Design review of an antibody Fv against a DUF721 domain-containing protein

Target, from Candidatus Yanofskybacteria: MFKSLNSRIAKKYGKIAKIQNTNIEIEKSFKSFMTEQFGPVAKNISCTVVYDNKANYAVFKFTNKTAANELSLRINELKRFLDKSGLKIGRIIIQ

Starting Fv, heavy chain (HC) and light chain (LC): VH: EVQLVESGGGLVQPGKSLKLSCEASGFKISYGFTHWVRQAPGRGLESVAYIRGSGDNIKYADAVKGRFTVSRDNAKNLLFLQMNILKSEDTAMYYCARWHFNKEYWGQGTMVTVSS VL: DIQMTQSPSSLPASLGDRVTINCQASQDGYIIFNWYQQKPGKAPKLLIYYADELADGVPSRFSGSGSGRDSSFTISSLESEDIGSYYCQQMNQNGVTFGPGTKLEIK

In silico complex, binder last:
Amino acid sequence: MFKSLNSRIAKKYGKIAKIQNTNIEIEKSFKSFMTEQFGPVAKNISCTVVYDNKANYAVFKFTNKTAANELSLRINELKRFLDKSGLKIGRIIIQ
Amino acid sequence: EVQLVESGGGLVQPGKSLKLSCEASGFKISYGFTHWVRQAPGRGLESVAYIRGSGDNIKYADAVKGRFTVSRDNAKNLLFLQMNILKSEDTAMYYCARWHFNKEYWGQGTMVTVSS
Amino acid sequence: DIQMTQSPSSLPASLGDRVTINCQASQDGYIIFNWYQQKPGKAPKLLIYYADELADGVPSRFSGSGSGRDSSFTISSLESEDIGSYYCQQMNQNGVTFGPGTKLEIK
């Protein structure tokens, strides 16, 4: 009983850590993509990435509408860039 | 600060080739996208070709596909338009233009005249 | 190529008039609409970007709107310096296309 509960807790934390690592990997790759596309101005762009591992989609949330509009023109490029980095995302959502 | 200067226009016979250049200053041409827009005398604007990102997104208008090639030299900050098999309907002022976020910049244009 | 329509093709108007120009793209999907003014012998000038945003230094009498494949451009009160040609432009993942233009004339 006690070891079974510890095993379930460890499994839950392992799943949470894997989800967080994927978000971090997507954010790192995305920052590189933004620098490639926009250069130094990319440093002024704030974006939060939320990856849904179950449905395999990533939501990119912006406070800057200009950045959201410009990224929406480049969804296919972003998908290819992430894929080359080993991050196969099924669907990208811009908010 | 941001400037785009086109060159290489002139009078050329049908079927011949011409290479246009666009020199960019005040920004790196590898960022955003840069494109060629033409305007025949007394006519409207027509997007000809563009290149953006790492150079993996290149598009051409149907009227020039297979005859024109866009390229750039990032180290020299130059955009090129190689125009082959020129036709009289290619006669136009050719502009180099840049879109970077919500900003757009235009050169003054270089005139290409295709006439026998 | 995406087909663009723009109406009217020629627009005679009087000073002080409210002027509206309409534009439609042939393709669905995410579309950015921009509006340009061109004076004879000059490069085009951006007036409206992202369908409804006013470019820097452009007077507030200019405005735009857009939904889906459609965009409208309005001058609330025509002034003599507004004479020229007006072009809509669409941008999407597949390219950049200009409308055929509208020649705005006084009287």
């Amino acid at each position: 009983m006690f070891k079974s509960l510890n095993s379930r807790i460890a499994k839950k934390y392992g799943k949470i850590a894997k989800i967080q690592n994927t978000n971090i990997e997507i954010e790192k790759s995305f920052k590189s993509f933004m620098t490639e596309q926009f250069g130094p101005v990319a440093k002024n762009i704030s974006c939060t990435v939320v990856y849904d591992n179950k449905a395999n989609y990533a939501v990119f949330k912006f406070t800057n509408k200009t950045a959201a509009n410009e990224l929406s023109l480049r969804i296919n490029e972003l998908k290819r860039f992430l894929d080359k980095s080993g991050l196969k995302i099924g669907r990208i959502i811009i908010q | 600060e941001v400037q785009l200067v086109e060159s290489g226009g002139g009078l050329v016979q049908p079927g011949k080739s011409l290479k246009l250049s666009c020199e960019a200053s005040g920004f790196k041409i590898s960022y955003g996208f840069t494109h060629w827009v033409r305007q025949a005398p007394g006519r409207g604007l027509e997007s000809v070709a563009y290149i953006r990102g790492s150079g993996d997104n290149i598009k051409y208008a149907d009227a020039v596909k297979g005859r024109f090639t866009v390229s750039r030299d990032n180290a020299k900050n130059l955009l090129f338009l190689q125009m082959n098999i020129l036709k009289s309907e290619d006669t136009a002022m050719y502009y180099c233009a840049r879109w970077h976020f919500n900003k757009e910049y235009w050169g003054q244009g270089t005139m290409v005249t295709v006439s026998s | 190529d995406i087909q663009m329509t723009q109406s009217p093709s020629s627009l005679p108007a009087s000073l002080g008039d409210r002027v509206t120009i309409n534009c439609q793209a042939s393709q669905d999907g995410y579309i950015i609409f921009n509006w340009y003014q061109q004076k004879p012998g000059k490069a085009p000038k951006l007036l409206i970007y992202y369908a409804d945003e006013l470019a820097d230094g452009v007077p507030s009498r200019f405005s735009g709107s857009g939904s889906g494949r459609d965009s409208s451009f309005t001058i609330s009160s025509l002034e003599s310096e507004d004479i020229g040609s007006y072009y809509c432009q669409q941008m999407n993942q597949n390219g950049v296309t200009f409308g055929p233009g509208t020649k705005l004339e006084i009287k």

The site is largely helical, spanning target Thr35 to Val41, Ile45, and a stretch from Thr66 to Lys84. Numbering is sequential along each chain, and antibody residues carry HC or LC; all others are the target's. Every structure here is computed, as is every judgment of binding drawn from it. Each step mutates the incumbent, the best design so far.

Step 1. When HC S30D, R52N and S54Y and LC Q93Y are applied, binding is predicted to weaken sharply. No reliable pose emerges. In the incumbent, HC Arg52 pairs with Glu77 and hydrogen-bonds to the Leu73 backbone, while LC Gln93 hydrogen-bonds to Asn76. A short asparagine may not reach as the arginine does, and HC Asp30 could put negative charge near Glu36.

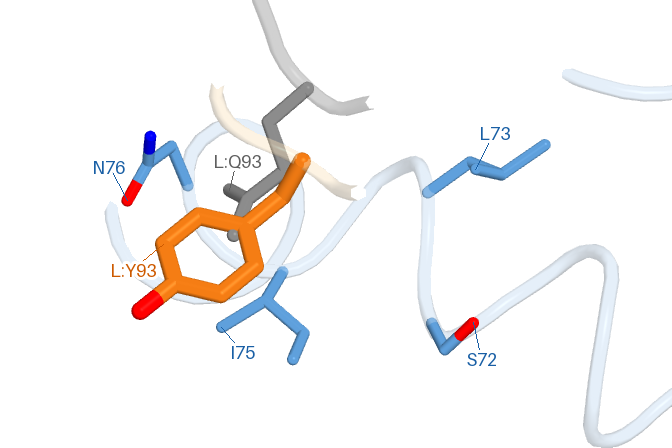
LC Q93Y beside target Ser72, Leu73, Ile75 and Asn76, with old side chains gray, new ones orange and target residues blue in all close-ups. These views use one predicted model apiece and draw its polar contacts as dashes; the text goes by what most predictions agree on, which may be fewer bonds.

Step 2. With HC Y31F and N57R and LC I32V and Y50F in place, the modelled binder appears to fall far below the incumbent. Its placement is uncertain. HC Tyr31, which lies over Phe38 to Pro40, loses its hydroxyl, as does LC Tyr50, which hydrogen-bonds to Glu70. The shorter LC Val32 may also cover Leu73 less well.

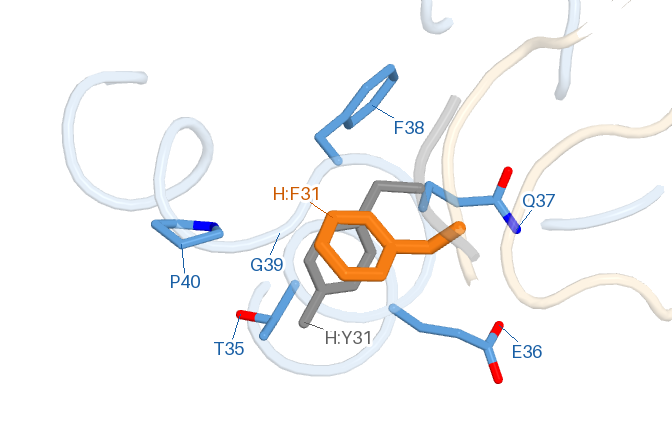
HC Y31F, laid onto the incumbent's pose, near target Thr35 to Pro40.

Step 3. Probably, HC R52Y with LC I32V, Y50T and M91V leaves the binder holding less tightly in the model. No dependable pose is found. The LC mutations all shrink side chains that rest on Thr66, Asn69 or Leu73, and HC Tyr52 cannot form a salt bridge with Glu77.

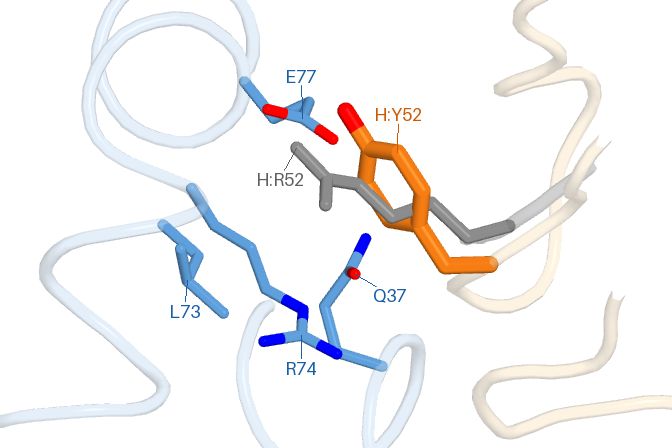
HC R52Y, laid onto the incumbent's pose, near target Gln37, Leu73, Arg74 and Glu77.

Step 4. HC F101I and N102Q with LC Y30S seem to hurt predicted binding badly. The complex cannot be placed with confidence. HC Phe101, in CDR-H3, sits among Phe38, Val41, Ile45, Thr66, Ala67 and Glu70, a largely hydrophobic hollow that isoleucine may underfill. LC Ser30 also gives up a ring that covers Ser72 and Leu73.

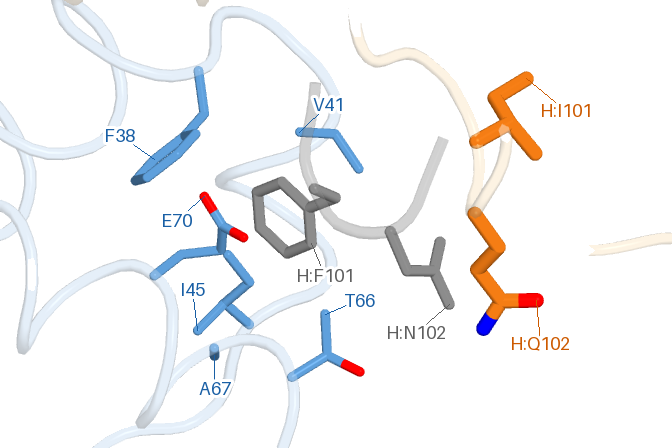
HC F101I and N102Q, laid onto the incumbent's pose, near target Phe38, Val41, Ile45, Thr66, Ala67 and Glu70.

Step 5. Relative to the incumbent, HC G53K, D56F and N102T with LC Y50E make the computed interaction much weaker. There is no trustworthy pose. Plausibly, LC Glu50 repels the Glu70 that tyrosine bonds to, and lysine is hard to fit where HC Gly53 grazes Gln37.

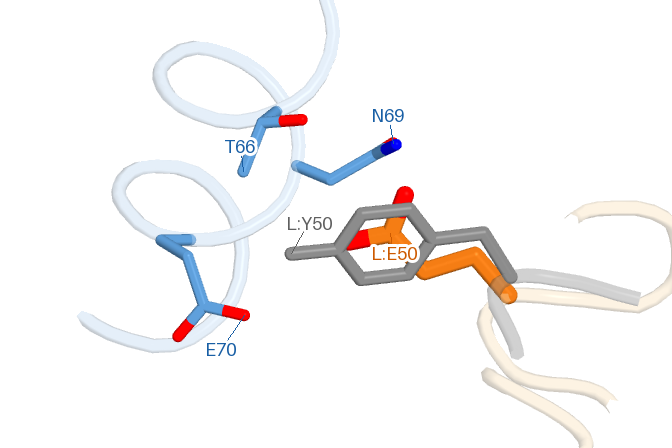
LC Y50E, laid onto the incumbent's pose, near target Thr66, Asn69 and Glu70.

Step 6. When LC E53N and G95S are applied, binding is expected to weaken. Neither position steadily touches the target, before or after. A hydrogen bond to Asn76 passes from LC Gln93 to LC Asn94, suggesting a shift in CDR-L3, but the contacts do not explain the decline.

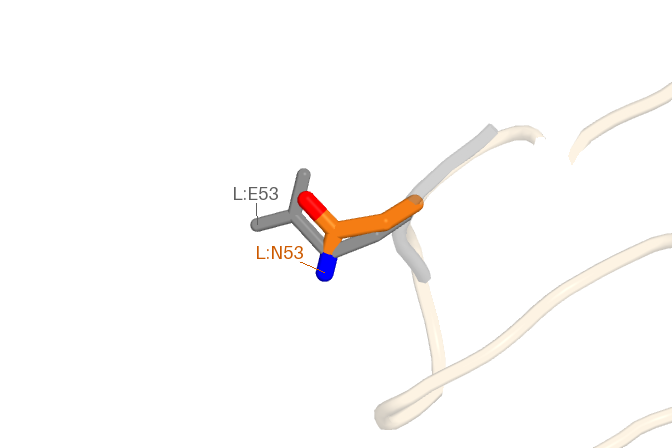
LC E53N, with no target residue close enough to draw.

Step 7. With HC N57T and LC I32L in place, predicted binding roughly matches the incumbent, which stays. HC Thr57 keeps the hydrogen bond to Glu77 and adds one to Arg80. LC Leu32 rests on Asn69 and Leu73 as isoleucine does, fitting a swap between similar aliphatic side chains.

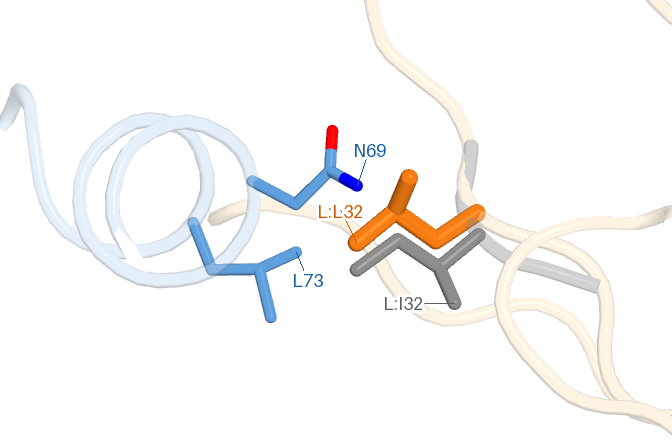
LC I32L against target Asn69 and Leu73.

Step 8. Probably, HC G55R with LC N92S leaves modelled binding about as tight, so the starting design remains. HC Arg55 forms a salt bridge with Glu36 where glycine has no steady contact, but it also approaches Lys84, and that repulsion may cancel the benefit. LC position 92 only brushes Leu73 either way.

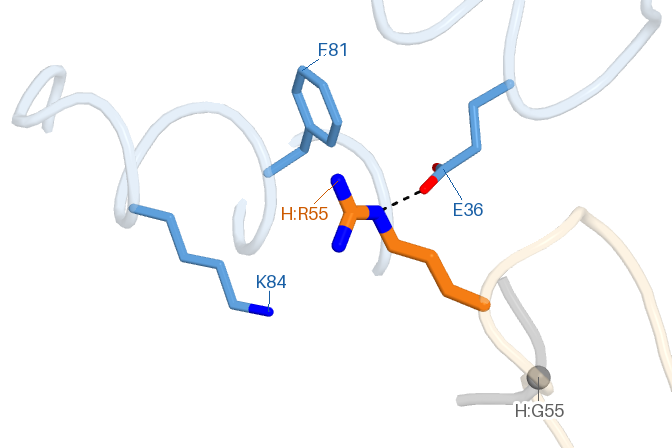
HC G55R near target Glu36, Phe81 and Lys84.

Step 9. HC G55R with LC Y30F, I32L and N94D seems to help predicted binding, and this variant becomes the incumbent. LC Phe30 gives up tyrosine's contacts with Asn69 but stays on Ser72 and Leu73, beside LC Leu32. HC Arg55 again pairs with Glu36, HC Ser54 gains a bond to that residue's backbone, and HC Arg52 now leans on Arg74. LC Asp94 makes no steady contact. G55R and I32L each appear earlier in neutral variants, so the gain may come from Y30F, N94D or the combination.

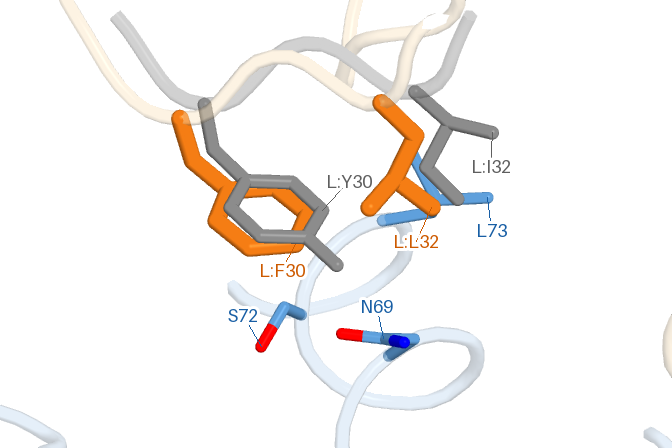
LC Y30F and I32L against target Asn69, Ser72 and Leu73.

Step 10. Relative to the incumbent, LC E53N and M91L make the predicted interaction weaker. LC Leu91 still touches Leu73, and LC Asn53 stays off the target, so the contacts give no reason. Flexible methionine may fit better than branched leucine, though the shared E53N leaves this open.

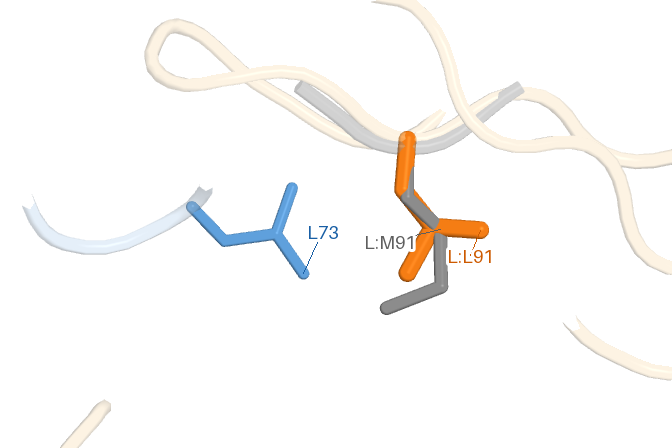
LC M91L against target Leu73.

Step 11. When HC R55Q and N57V are applied, computed binding should stay about level, and the incumbent is kept. The salt bridge to Glu36 goes, along with the repulsion from Lys84 and HC Ser54's bond to the Glu36 backbone. HC Val57 lies against Glu77 without bonding to it. These polar contacts on CDR-H2 therefore look dispensable.

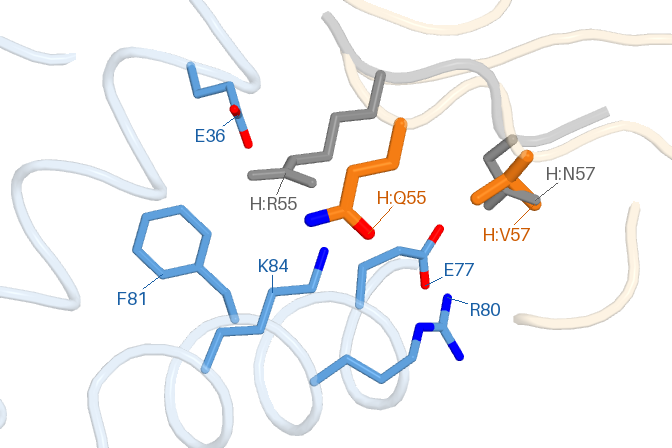
HC R55Q and N57V near target Glu36, Glu77, Arg80, Phe81 and Lys84.

Step 12. With HC F33E and LC E53N in place, the binder is predicted to outbind the incumbent and replaces it. HC Phe33 only skims Arg74, whereas glutamate forms a salt bridge with it, despite lying near Glu70. HC Arg52 loses its Glu77 bridge and settles on Leu73, while LC Gln93 trades its Asn76 bond for contact with Ile75. Pairing with Arg74 is the likeliest source of the gain, since LC Asn53 remains out of contact and features in two weaker variants, but F33E is not tested alone.

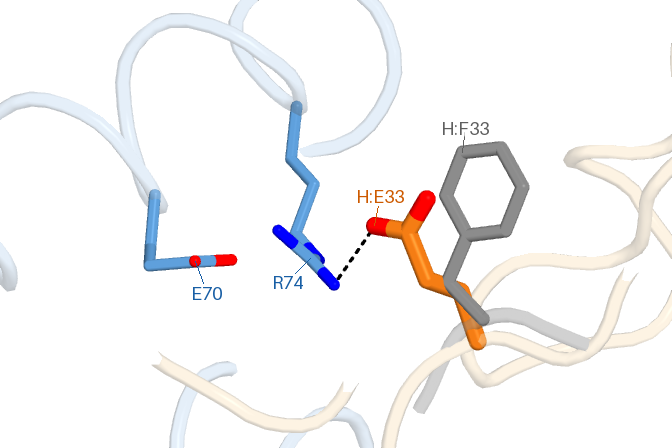
HC F33E near target Glu70 and Arg74.

Step 13. Probably, HC S30H, G32V and D56E leave the binder far weaker in the model. No credible pose results. HC Gly32 makes a backbone-to-backbone hydrogen bond with Gln37, and a branched valine could obstruct so close an approach. The other two positions have only glancing contacts, with Glu36 and with Glu77 and Arg80, but may share the blame.

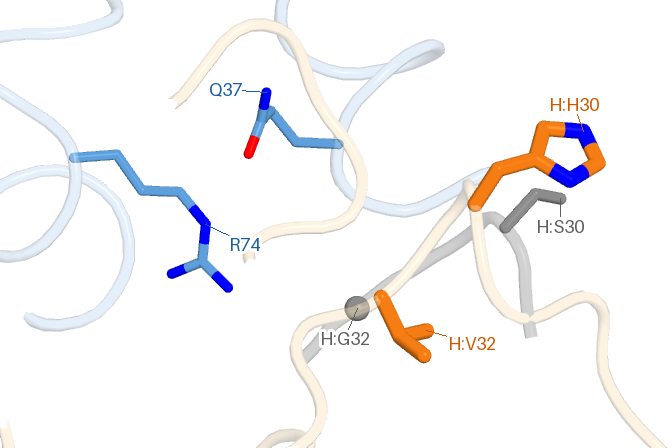
HC G32V and S30H, laid onto the incumbent's pose, near target Gln37 and Arg74.

Step 14. HC W99S and H100F with LC G95S seem to help predicted binding, and all are carried forward. HC Ser99 surrenders tryptophan's hydrogen bond to Glu70, while HC Phe100 covers Val41 as well as the Phe38 that histidine touches. HC Tyr31 gains contact with Glu36 and LC Tyr50 with Glu70; LC Gln93 leaves Ile75, and LC Ser95 stays clear of the target. A nonpolar ring plausibly suits the Phe38 and Val41 surface, though removing the bulky tryptophan may also help.

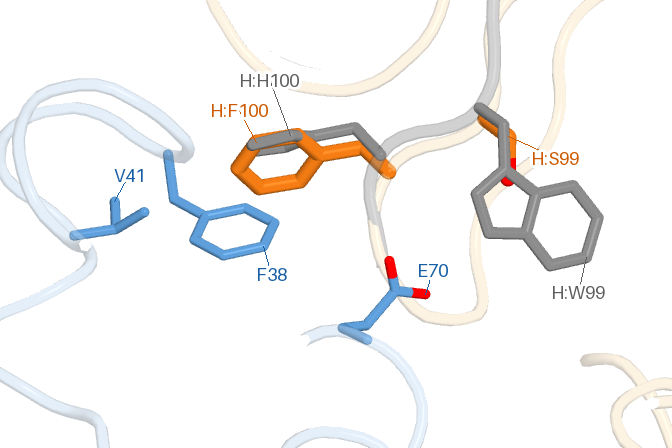
HC H100F and W99S near target Phe38, Val41 and Glu70.

Step 15. Relative to the incumbent, HC Y31F and F100H make the modelled interaction much weaker. HC Phe31 keeps Phe38 to Pro40 but loses Glu36 and Gln37. HC His100 touches Val41 and bonds to the Phe38 backbone instead of packing on that residue, and HC Arg52 loses its bond to Leu73. Both variants containing Y31F fare badly, hinting that the hydroxyl matters, although neither isolates it.

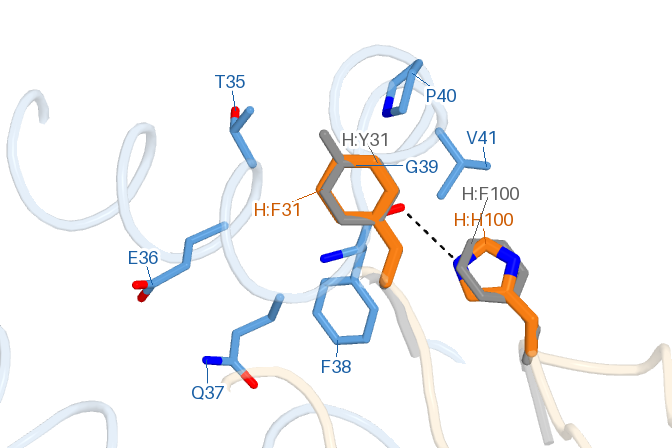
HC Y31F and F100H near target Thr35 to Val41.

The best design comes from step 14, with a confidently modelled interface and far better predicted binding than the start. It carries HC F33E, G55R, W99S and H100F, and LC Y30F, I32L, E53N, N94D and G95S.

Its sequence: VH: EVQLVESGGGLVQPGKSLKLSCEASGFKISYGETHWVRQAPGRGLESVAYIRGSRDNIKYADAVKGRFTVSRDNAKNLLFLQMNILKSEDTAMYYCARSFFNKEYWGQGTMVTVSS VL: DIQMTQSPSSLPASLGDRVTINCQASQDGFILFNWYQQKPGKAPKLLIYYADNLADGVPSRFSGSGSGRDSSFTISSLESEDIGSYYCQQMNQDSVTFGPGTKLEIK

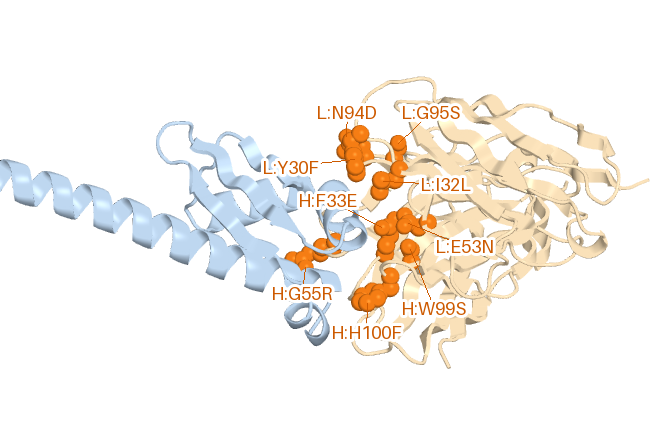
The whole final complex, target pale blue and binder pale orange, with side chains that differ from the start as orange spheres.

The predictions favor covering two nonpolar patches. Around Phe38, Pro40, Val41 and Ile45, that means aromatic rings: HC Tyr31, Phe100 and Phe101. Around Leu73, it means sizeable hydrophobic side chains: LC Phe30, leucine or isoleucine at LC 32, and LC Met91. The favored polar partners are HC Glu33 for Arg74, LC Tyr50 for Glu70, HC Arg52 for the Leu73 backbone, and HC Gly32 for the Gln37 backbone. HC 55 and 57 appear tolerant, and extra polar contacts there bring no clear predicted gain.

The changes to avoid are shrinking the side chains on either patch, adding bulk at HC 32 or 53, replacing HC Arg52, and removing the hydroxyl from HC Tyr31 or LC Tyr50. Each warning rests on mutations made in groups, so treat it as a lead to test singly.